The target was a type II toxin-antitoxin system PemK/MazF family toxin from Bacteroidota.

Target sequence: MVINQYDVALVSSEPTAGGDVRPPRPCVIISPNEMNRQVDTLVVAPMTVTSKSYPSRVPVRSNGHTGWVVLDQIRTVDRQQVSQVLGRLSQDETDEIKQVIKELFVD

Starting nanobody, numbered sequentially along the chain: QVQLQESGGGLVQPGGSLRLSCAASGSISSLNAVGWYRQPPGKQREWVATIIKDGTILYADSVKGRFAISRDNAKNTVYLQMNDLKPEDTAVYYCNALEGLVESWGQGTQVTVSS

Structure prediction before any mutation:
Amino acid sequence: MVINQYDVALVSSEPTAGGDVRPPRPCVIISPNEMNRQVDTLVVAPMTVTSKSYPSRVPVRSNGHTGWVVLDQIRTVDRQQVSQVLGRLSQDETDEIKQVIKELFVD
Amino acid sequence: QVQLQESGGGLVQPGGSLRLSCAASGSISSLNAVGWYRQPPGKQREWVATIIKDGTILYADSVKGRFAISRDNAKNTVYLQMNDLKPEDTAVYYCNALEGLVESWGQGTQVTVSS
Repeated sequence: MVINQYDVALVSSEPTAGGDVRPPRPCVIISPNEMNRQVDTLVVAPMTVTSKSYPSRVPVRSNGHTGWVVLDQIRTVDRQQVSQVLGRLSQDETDEIKQVIKELFVD
Repeated sequence: QVQLQESGGGLVQPGGSLRLSCAASGSISSLNAVGWYRQPPGKQREWVATIIKDGTILYADSVKGRFAISRDNAKNTVYLQMNDLKPEDTAVYYCNALEGLVESWGQGTQVTVSS
């Protein structure tokens, strides 16, 4: 499966010690393609249809629905947790994500 | 938005089996995930099992080895085969589907495990 930066993918959660594996949730691939092709870990941000308006969250559209990329919950996942690539974000959406990432983590 | 209808619930003795069905109003092959949740009396709704579009299957630990999820794309139906049923499996069972970011829920079917 080819996984590219800014793809929208279904990602399952890791089970806790003795806990259940949870159903997969939509996430955006944040990690650069050099990492995506060479290592077994990915960096992702979860997506949700409901969110408070925070500076760390970017509105996006998916099949006529409004969702949010939750950049305050960026995490690492194993590549094997990605079950399906659903599509890609638009250029405008990725540009806004890049700006928010710079504001949160770089500047 | 897909509509989901569960069926196959009922009263069964401990150790018995039931097969639940979840019929979809549209093609289930286009849904990203379809699964089952349950709500025991007086408790929160809990996840049971999910089948993903690519065929990957996931189970909650409490049902692993006893329940089996499957799908029939020609009938637009997802099944939950429940074996070795126990009183703690008593719940309303709900079908759930994910299409993009949108979740859909069925109305539920009652399963009662009692002697």

All structures and binding outcomes here were computed, and none was measured.

The first mutant combined N32S in the nanobody's CDR1 with V102I in CDR3, and predicted affinity stayed about the same. Neither the starting design nor the mutant could be placed on the target with confidence, so there were no contacts to compare. The starting design remained the baseline.

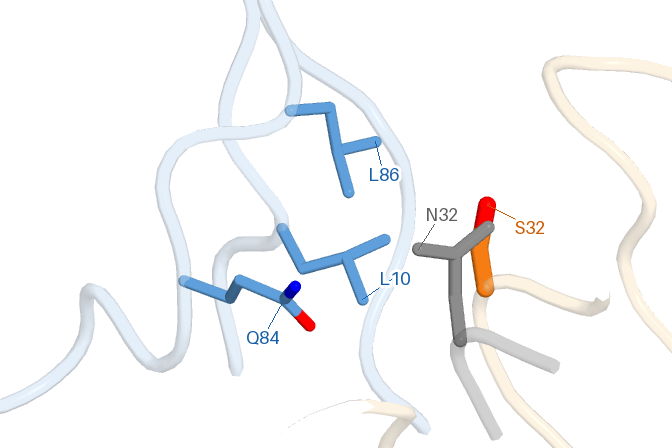
N32S near target L10, Q84 and L86, with the old side chain in gray, the new one in orange and target residues in blue. In every panel, a dashed line is a polar contact in that particular model; the text counts only contacts that most of the models share.

L58A in CDR2, together with L98S in CDR3, was predicted to diminish binding. Both substitutions replaced a leucine with something much smaller, which may have removed useful nonpolar surface, but there was no reliable model of the complex to check that against.

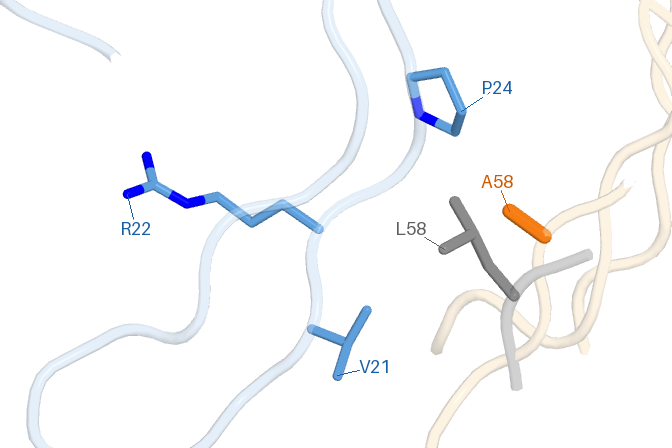
L58A with target V21, R22 and P24.

With D54N in CDR2 and L98V in CDR3, computed binding went down. One substitution removed a negative charge and the other shortened a hydrophobic side chain. The binding mode was still uncertain, so the cause was unclear.

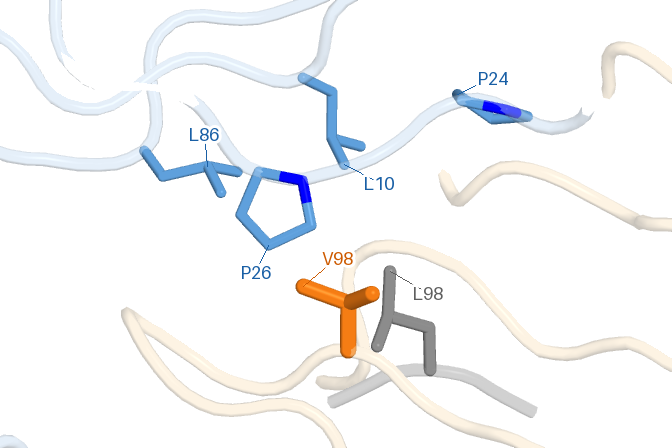
L98V with target L10, P24, P26 and L86.

Pairing N32Y with V102T left computed binding essentially unchanged. An aromatic ring in CDR1 and a hydroxyl in CDR3 did not settle the nanobody into a dependable position, and neither was kept.

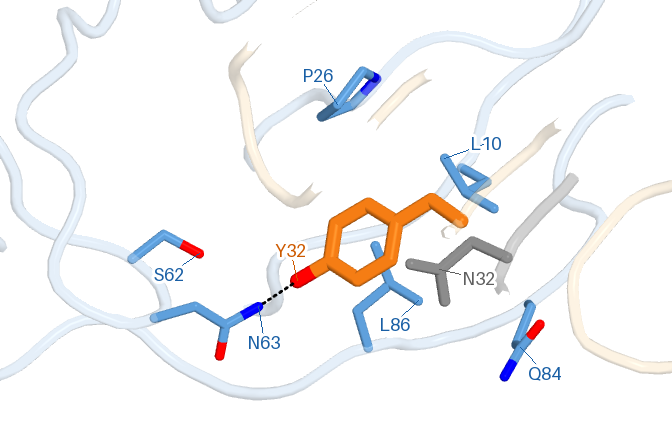
N32Y with target residues including L10, Q84 and L86.

The CDR2 double mutant I52M/D54K was expected to be a weaker binder. It made position 52 more flexible and reversed the charge at 54, but again there were no trustworthy contacts to explain the result.

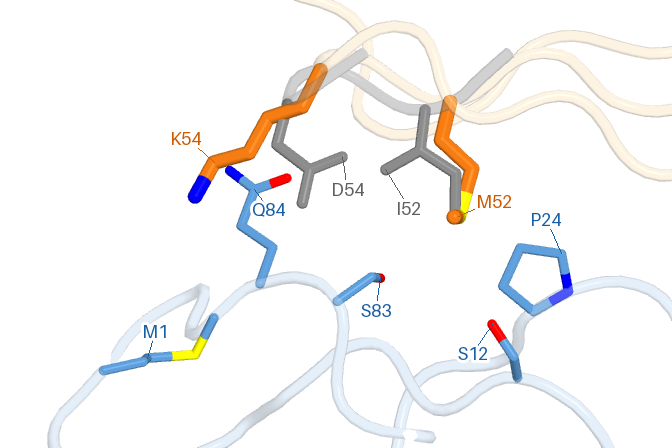
I52M and D54K with target M1, S12, P24, S83 and Q84.

A33M in CDR1 plus L58Y in CDR2 was predicted to boost binding, and the nanobody now took up a well-defined position. M33 rested against target L10 and P24, while Y58 met that same proline. Methionine reaches much farther than alanine, and aromatic rings pack well against prolines, so either could have helped anchor the nanobody on this nonpolar patch. This mutant became the baseline.

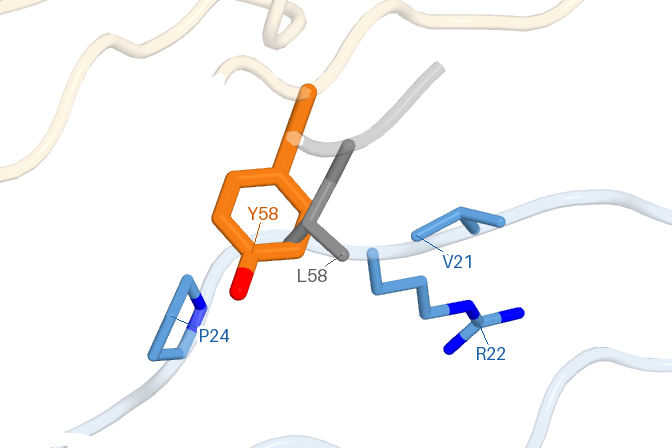
L58Y with target V21, R22 and P24.

When Y58R was combined with L101D in CDR3, predicted affinity fell sharply. In the baseline, Y58 lay against target P24 and L101 against target V8, M47 and S62. The mutant no longer had a credible placement. Putting charges at two largely nonpolar contacts was a plausible cause, since charged groups are costly to pull out of water without a partner.

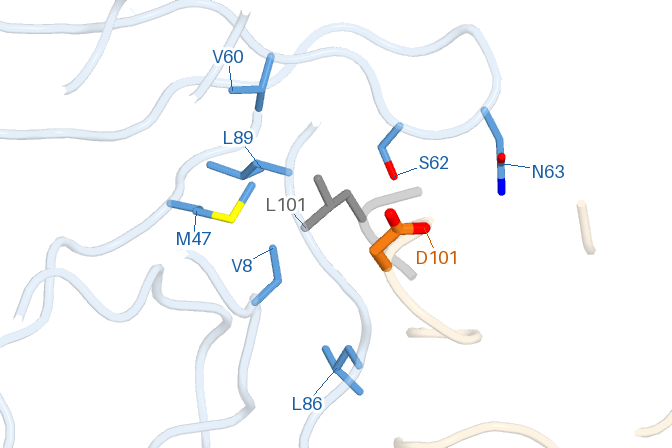
L101D with target residues including V8, M47 and S62.

The CDR3 mutant V102H/E103F was predicted to bind much more tightly. E103 had touched only target V49, whereas F103 spread over V49, S62, H65, T66 and G67, and its backbone hydrogen-bonded to S62. V102 had packed against target N63 and H65, but H102 only grazed S62.

The nanobody also shifted, bringing framework Y37 onto target V49 and T50. Its Q1 traded a hydrogen bond with target H65 for packing against N63, and its N32 lost a backbone hydrogen bond to target Q84 and contact with L86. Replacing a charge beside a valine with a hydrophobic ring made chemical sense, though the histidine and the shift could also have contributed. Both substitutions went into the baseline.

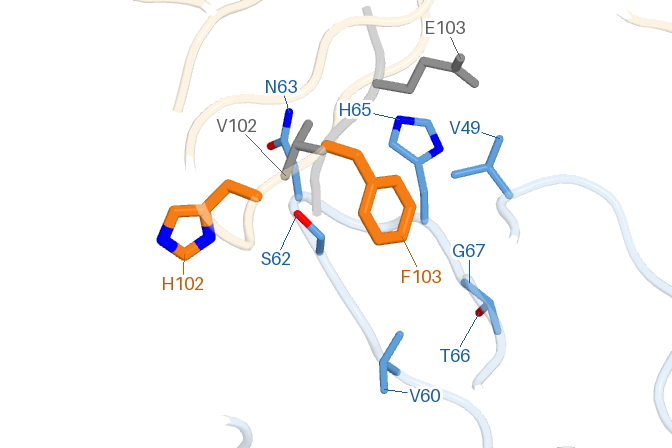
E103F and V102H with target residues including V49, S62, H65, T66 and G67.

H102V with F103Y was expected to be a much weaker binder. The restored valine packed against target S62 and H65, but Y103 reached only P26 and V49 and lacked the backbone hydrogen bond to S62. Elsewhere, nanobody Y37 came off target V49 and T50, and nanobody L98 left P26. The extra hydroxyl may have fitted poorly, although its effect could not be separated from the loss of histidine.

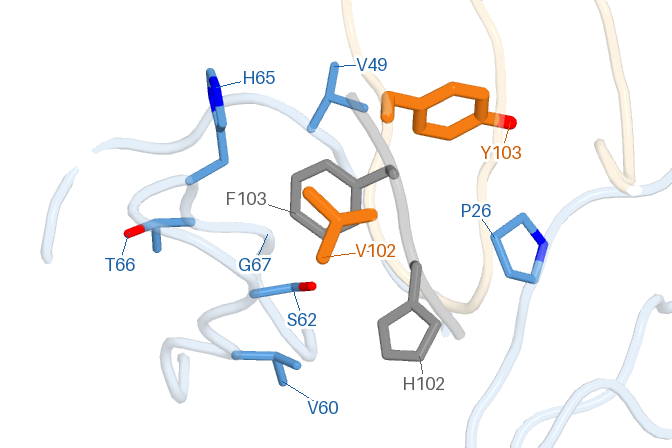
F103Y and H102V with target residues including P26, V49, S62 and H65.

Computed binding went down with N32Y and the CDR3 substitution S104K. N32 had been hydrogen-bonding to target Q84 in the baseline, and Y32 instead packed against Q84 and L86. K104 hydrogen-bonded to target S62, where the serine had used N63. Meanwhile, nanobody F103 gained target P26 but lost its hold on S62, and Y37 left target T50. The new contacts apparently did not make up for the old ones.

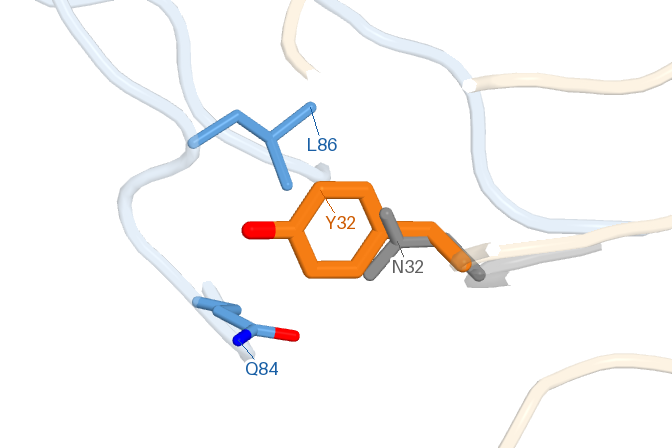
N32Y with target Q84 and L86.

N32L plus F103V was predicted to diminish binding greatly. L32 exchanged the hydrogen bond to target Q84 for contact with L86, while V103 kept only target V49 from the phenylalanine's broad footprint. Nanobody Y37, L101 and S104 also lost contacts with target T50, R88 and N63, respectively. Valine was probably too short to cover the surface under the ring, though L32 may have shared the blame.

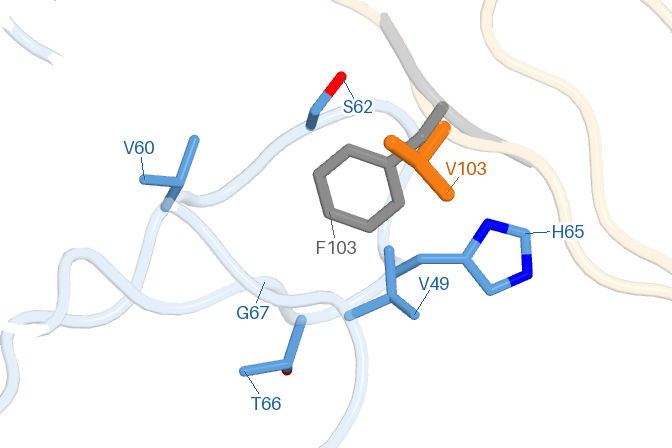
F103V with target V49, V60, S62, H65, T66 and G67.

Predicted affinity fell for the CDR3 pair G100I/L101K. G100 had only brushed target L86, and I100 packed against both L86 and G87. L101 had covered target V8, L86, G87 and R88, whereas K101 lay against V60 and L89 and formed a salt bridge with E93. The nanobody moved, pulling its Y37 away from target V49 and T50. The salt bridge was therefore no guarantee of a gain, perhaps because it came with rearranged hydrophobic packing and the loss of a flexible glycine.

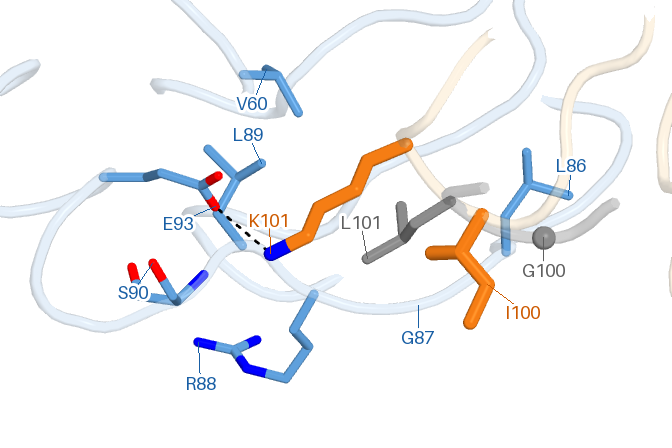
L101K and G100I with target residues including V60, L86, G87, L89 and E93.

With L98A and G100D, computed binding dropped steeply. L98 had rested on target P26 and G100 had sat at the edge of L86, but the mutant could not be positioned reliably. Trimming the leucine and placing a charge near a hydrophobic target residue could each have been harmful.

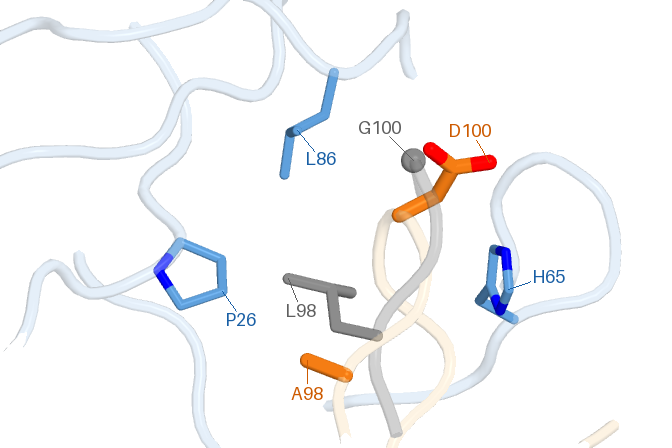
L98A and G100D with target P26, H65 and L86.

The N32V/L101Y mutant was expected to be a stronger binder. V32 gave up the hydrogen bond to target Q84 and settled against L10 and L86. Y101 retained the leucine's contacts with target V8, G87 and R88, lost L86, and added V60 and L89. It also hydrogen-bonded to E93 and the backbone of R88. Tyrosine seemed well matched to this site, offering a ring for the nonpolar residues and a hydroxyl for the polar groups beside them.

Elsewhere, nanobody Q1 gained hydrogen bonds to target S62, while F103 let go of S62 and H65. Both substitutions were carried into the baseline, with their separate contributions unresolved.

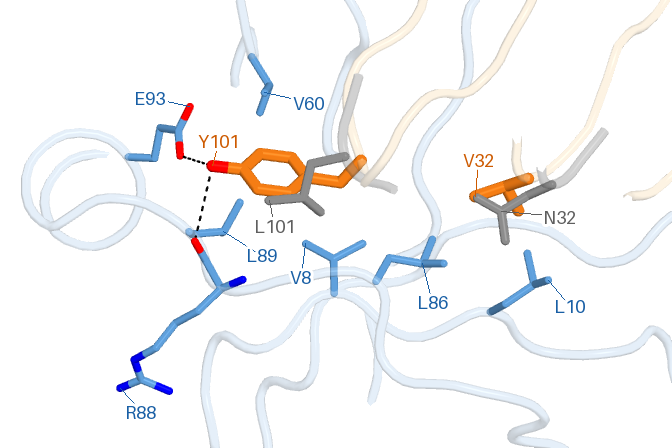
L101Y and N32V with target residues including V8, L10, L86, R88 and E93.

Y59Q in CDR2, combined with Y101F, was predicted to bind more weakly. Y59 had made only glancing contact with target V21, and Q59 made no consistent contact. F101 kept the tyrosine's packing and added target L86, but could not hydrogen-bond to R88 or E93. That suggested the hydroxyl was useful, although Y59Q and a lost contact between nanobody I52 and target P24 could also have mattered.

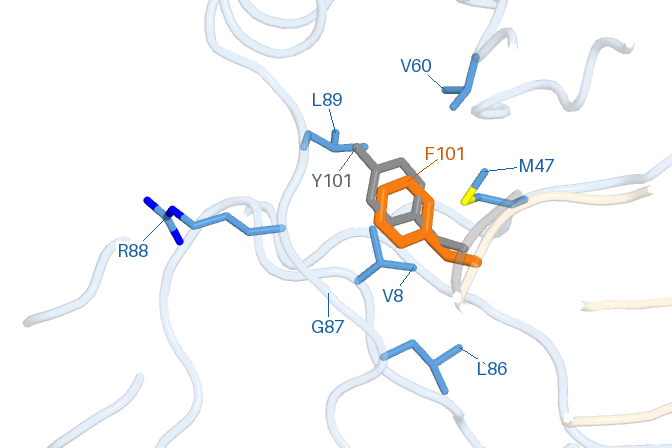
Y101F with target residues including V8, V60, L86, R88 and L89.

Predicted affinity fell a long way with Y58N and Y101K. Y58 had lain along the target loop from V21 to P24, whereas N58 only touched P23 and hydrogen-bonded to the backbone of V21. K101 stayed against target V8, G87 and R88 but lost V60, L89 and the tyrosine's hydrogen bonds, and this time formed no salt bridge with E93. Removing both broad aromatic surfaces probably cost more than the new hydrogen bond returned.

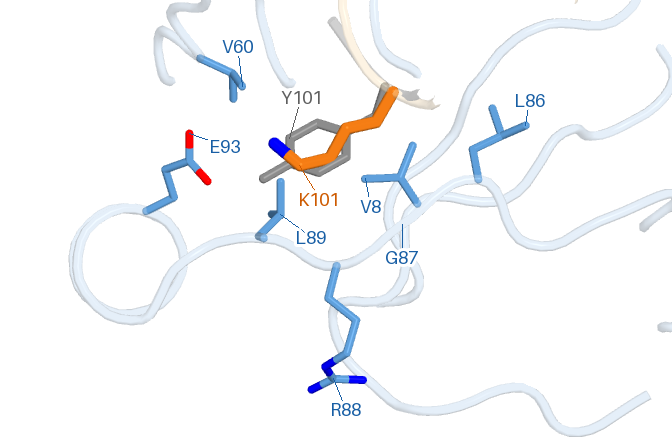
Y101K with target residues including V8, V60, R88, L89 and E93.

T50K in CDR2 with F103L was predicted to diminish binding severely. Nanobody residue 50 touched target P23 as either threonine or lysine. F103 had been covering target P26, V49 and G67, and L103 kept only V49 while gaining a backbone hydrogen bond to S62. Nanobody Q1 lost its grip on that serine, though H102 hydrogen-bonded to it. Leucine may have been a poor replacement for a flat ring, and the new charge beside a proline may have added a penalty.

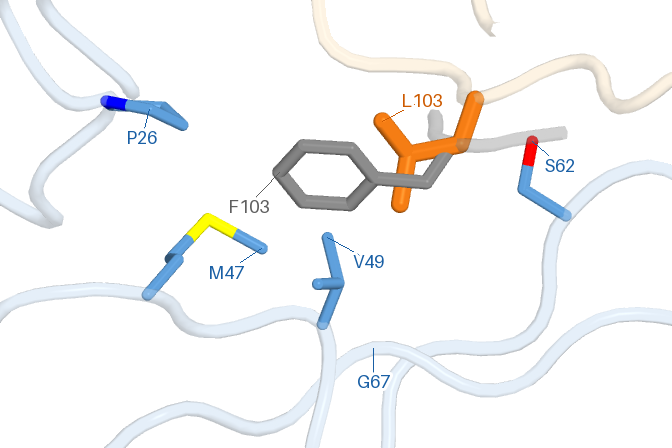
F103L with target P26, M47, V49, S62 and G67.

I52F together with F103Y was expected to be a far weaker binder. F52 added target L10 and P23 to the isoleucine's contact with P24, but nanobody V32 lost L10, possibly crowded out by the ring. Y103 kept target P26 and V49 but lost G67, and nanobody Q1 loosened its contact with target S62. Tyrosine at 103 had again accompanied a large predicted loss, this time with a different partner substitution, which strengthened the suspicion that its hydroxyl was unwelcome.

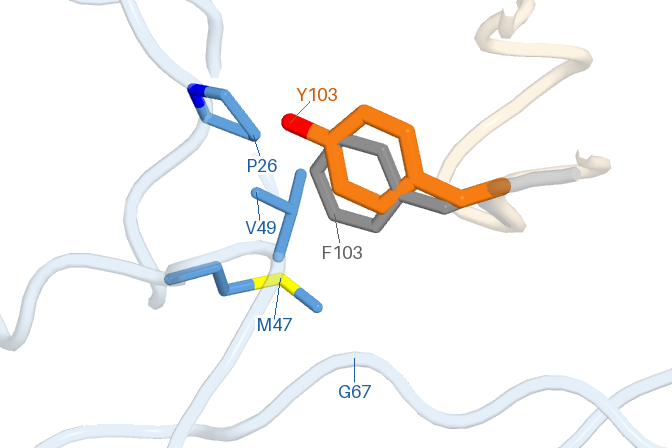
F103Y with target P26, M47, V49 and G67.

The best design overall was the baseline established by N32V/L101Y. It carried N32V, A33M, L58Y, L101Y, V102H and E103F, had a confidently modelled interface, and was predicted to bind much more tightly than the starting nanobody.

Final sequence: QVQLQESGGGLVQPGGSLRLSCAASGSISSLVMVGWYRQPPGKQREWVATIIKDGTIYYADSVKGRFAISRDNAKNTVYLQMNDLKPEDTAVYYCNALEGYHFSWGQGTQVTVSS

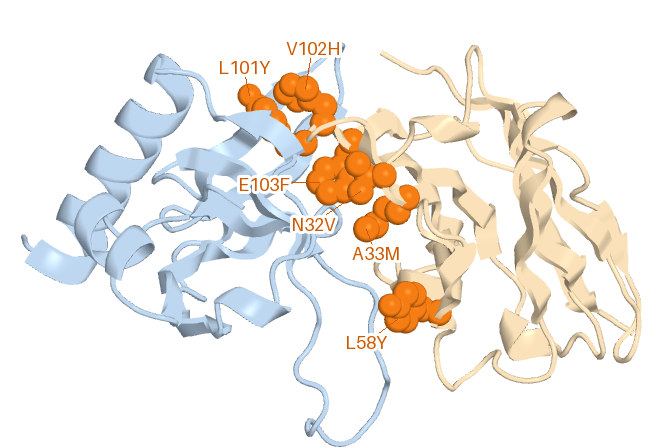
The whole final complex, with the target in pale blue, the nanobody in pale orange and side chains that differ from the start as orange spheres.

For this target, the predictions favored aromatic residues at three nanobody positions. Position 58 suited a tyrosine lying along the target's V21 to P24 loop. Position 101 suited a tyrosine that packed against target V8, V60 and G87 to L89 while hydrogen-bonding to E93 and the R88 backbone. Position 103 suited phenylalanine, against target P26, V49 and G67.

Around those rings, the models favored mostly nonpolar support: V32 against target L10 and L86, M33 and I52 against P24, and L98 against P26. Nanobody T50 touched target P23, and H102 touched S62. The framework took part too, with Y37 and W105 on target V49, W47 on R22 and P23, and Q1 hydrogen-bonding to S62. Nanobody D61 remained close to the like-charged target D20, a possible weak spot that was never tested.

The predictions argued against shrinking nanobody residues 58 or 98, introducing charges at 50, 58, 100 or 101, adding a ring at 52, or replacing F103 with tyrosine, valine or leucine. Because every mutant carried two substitutions, these preferences were inferences from pairs, best supported where the same position gave a consistent result with different partners.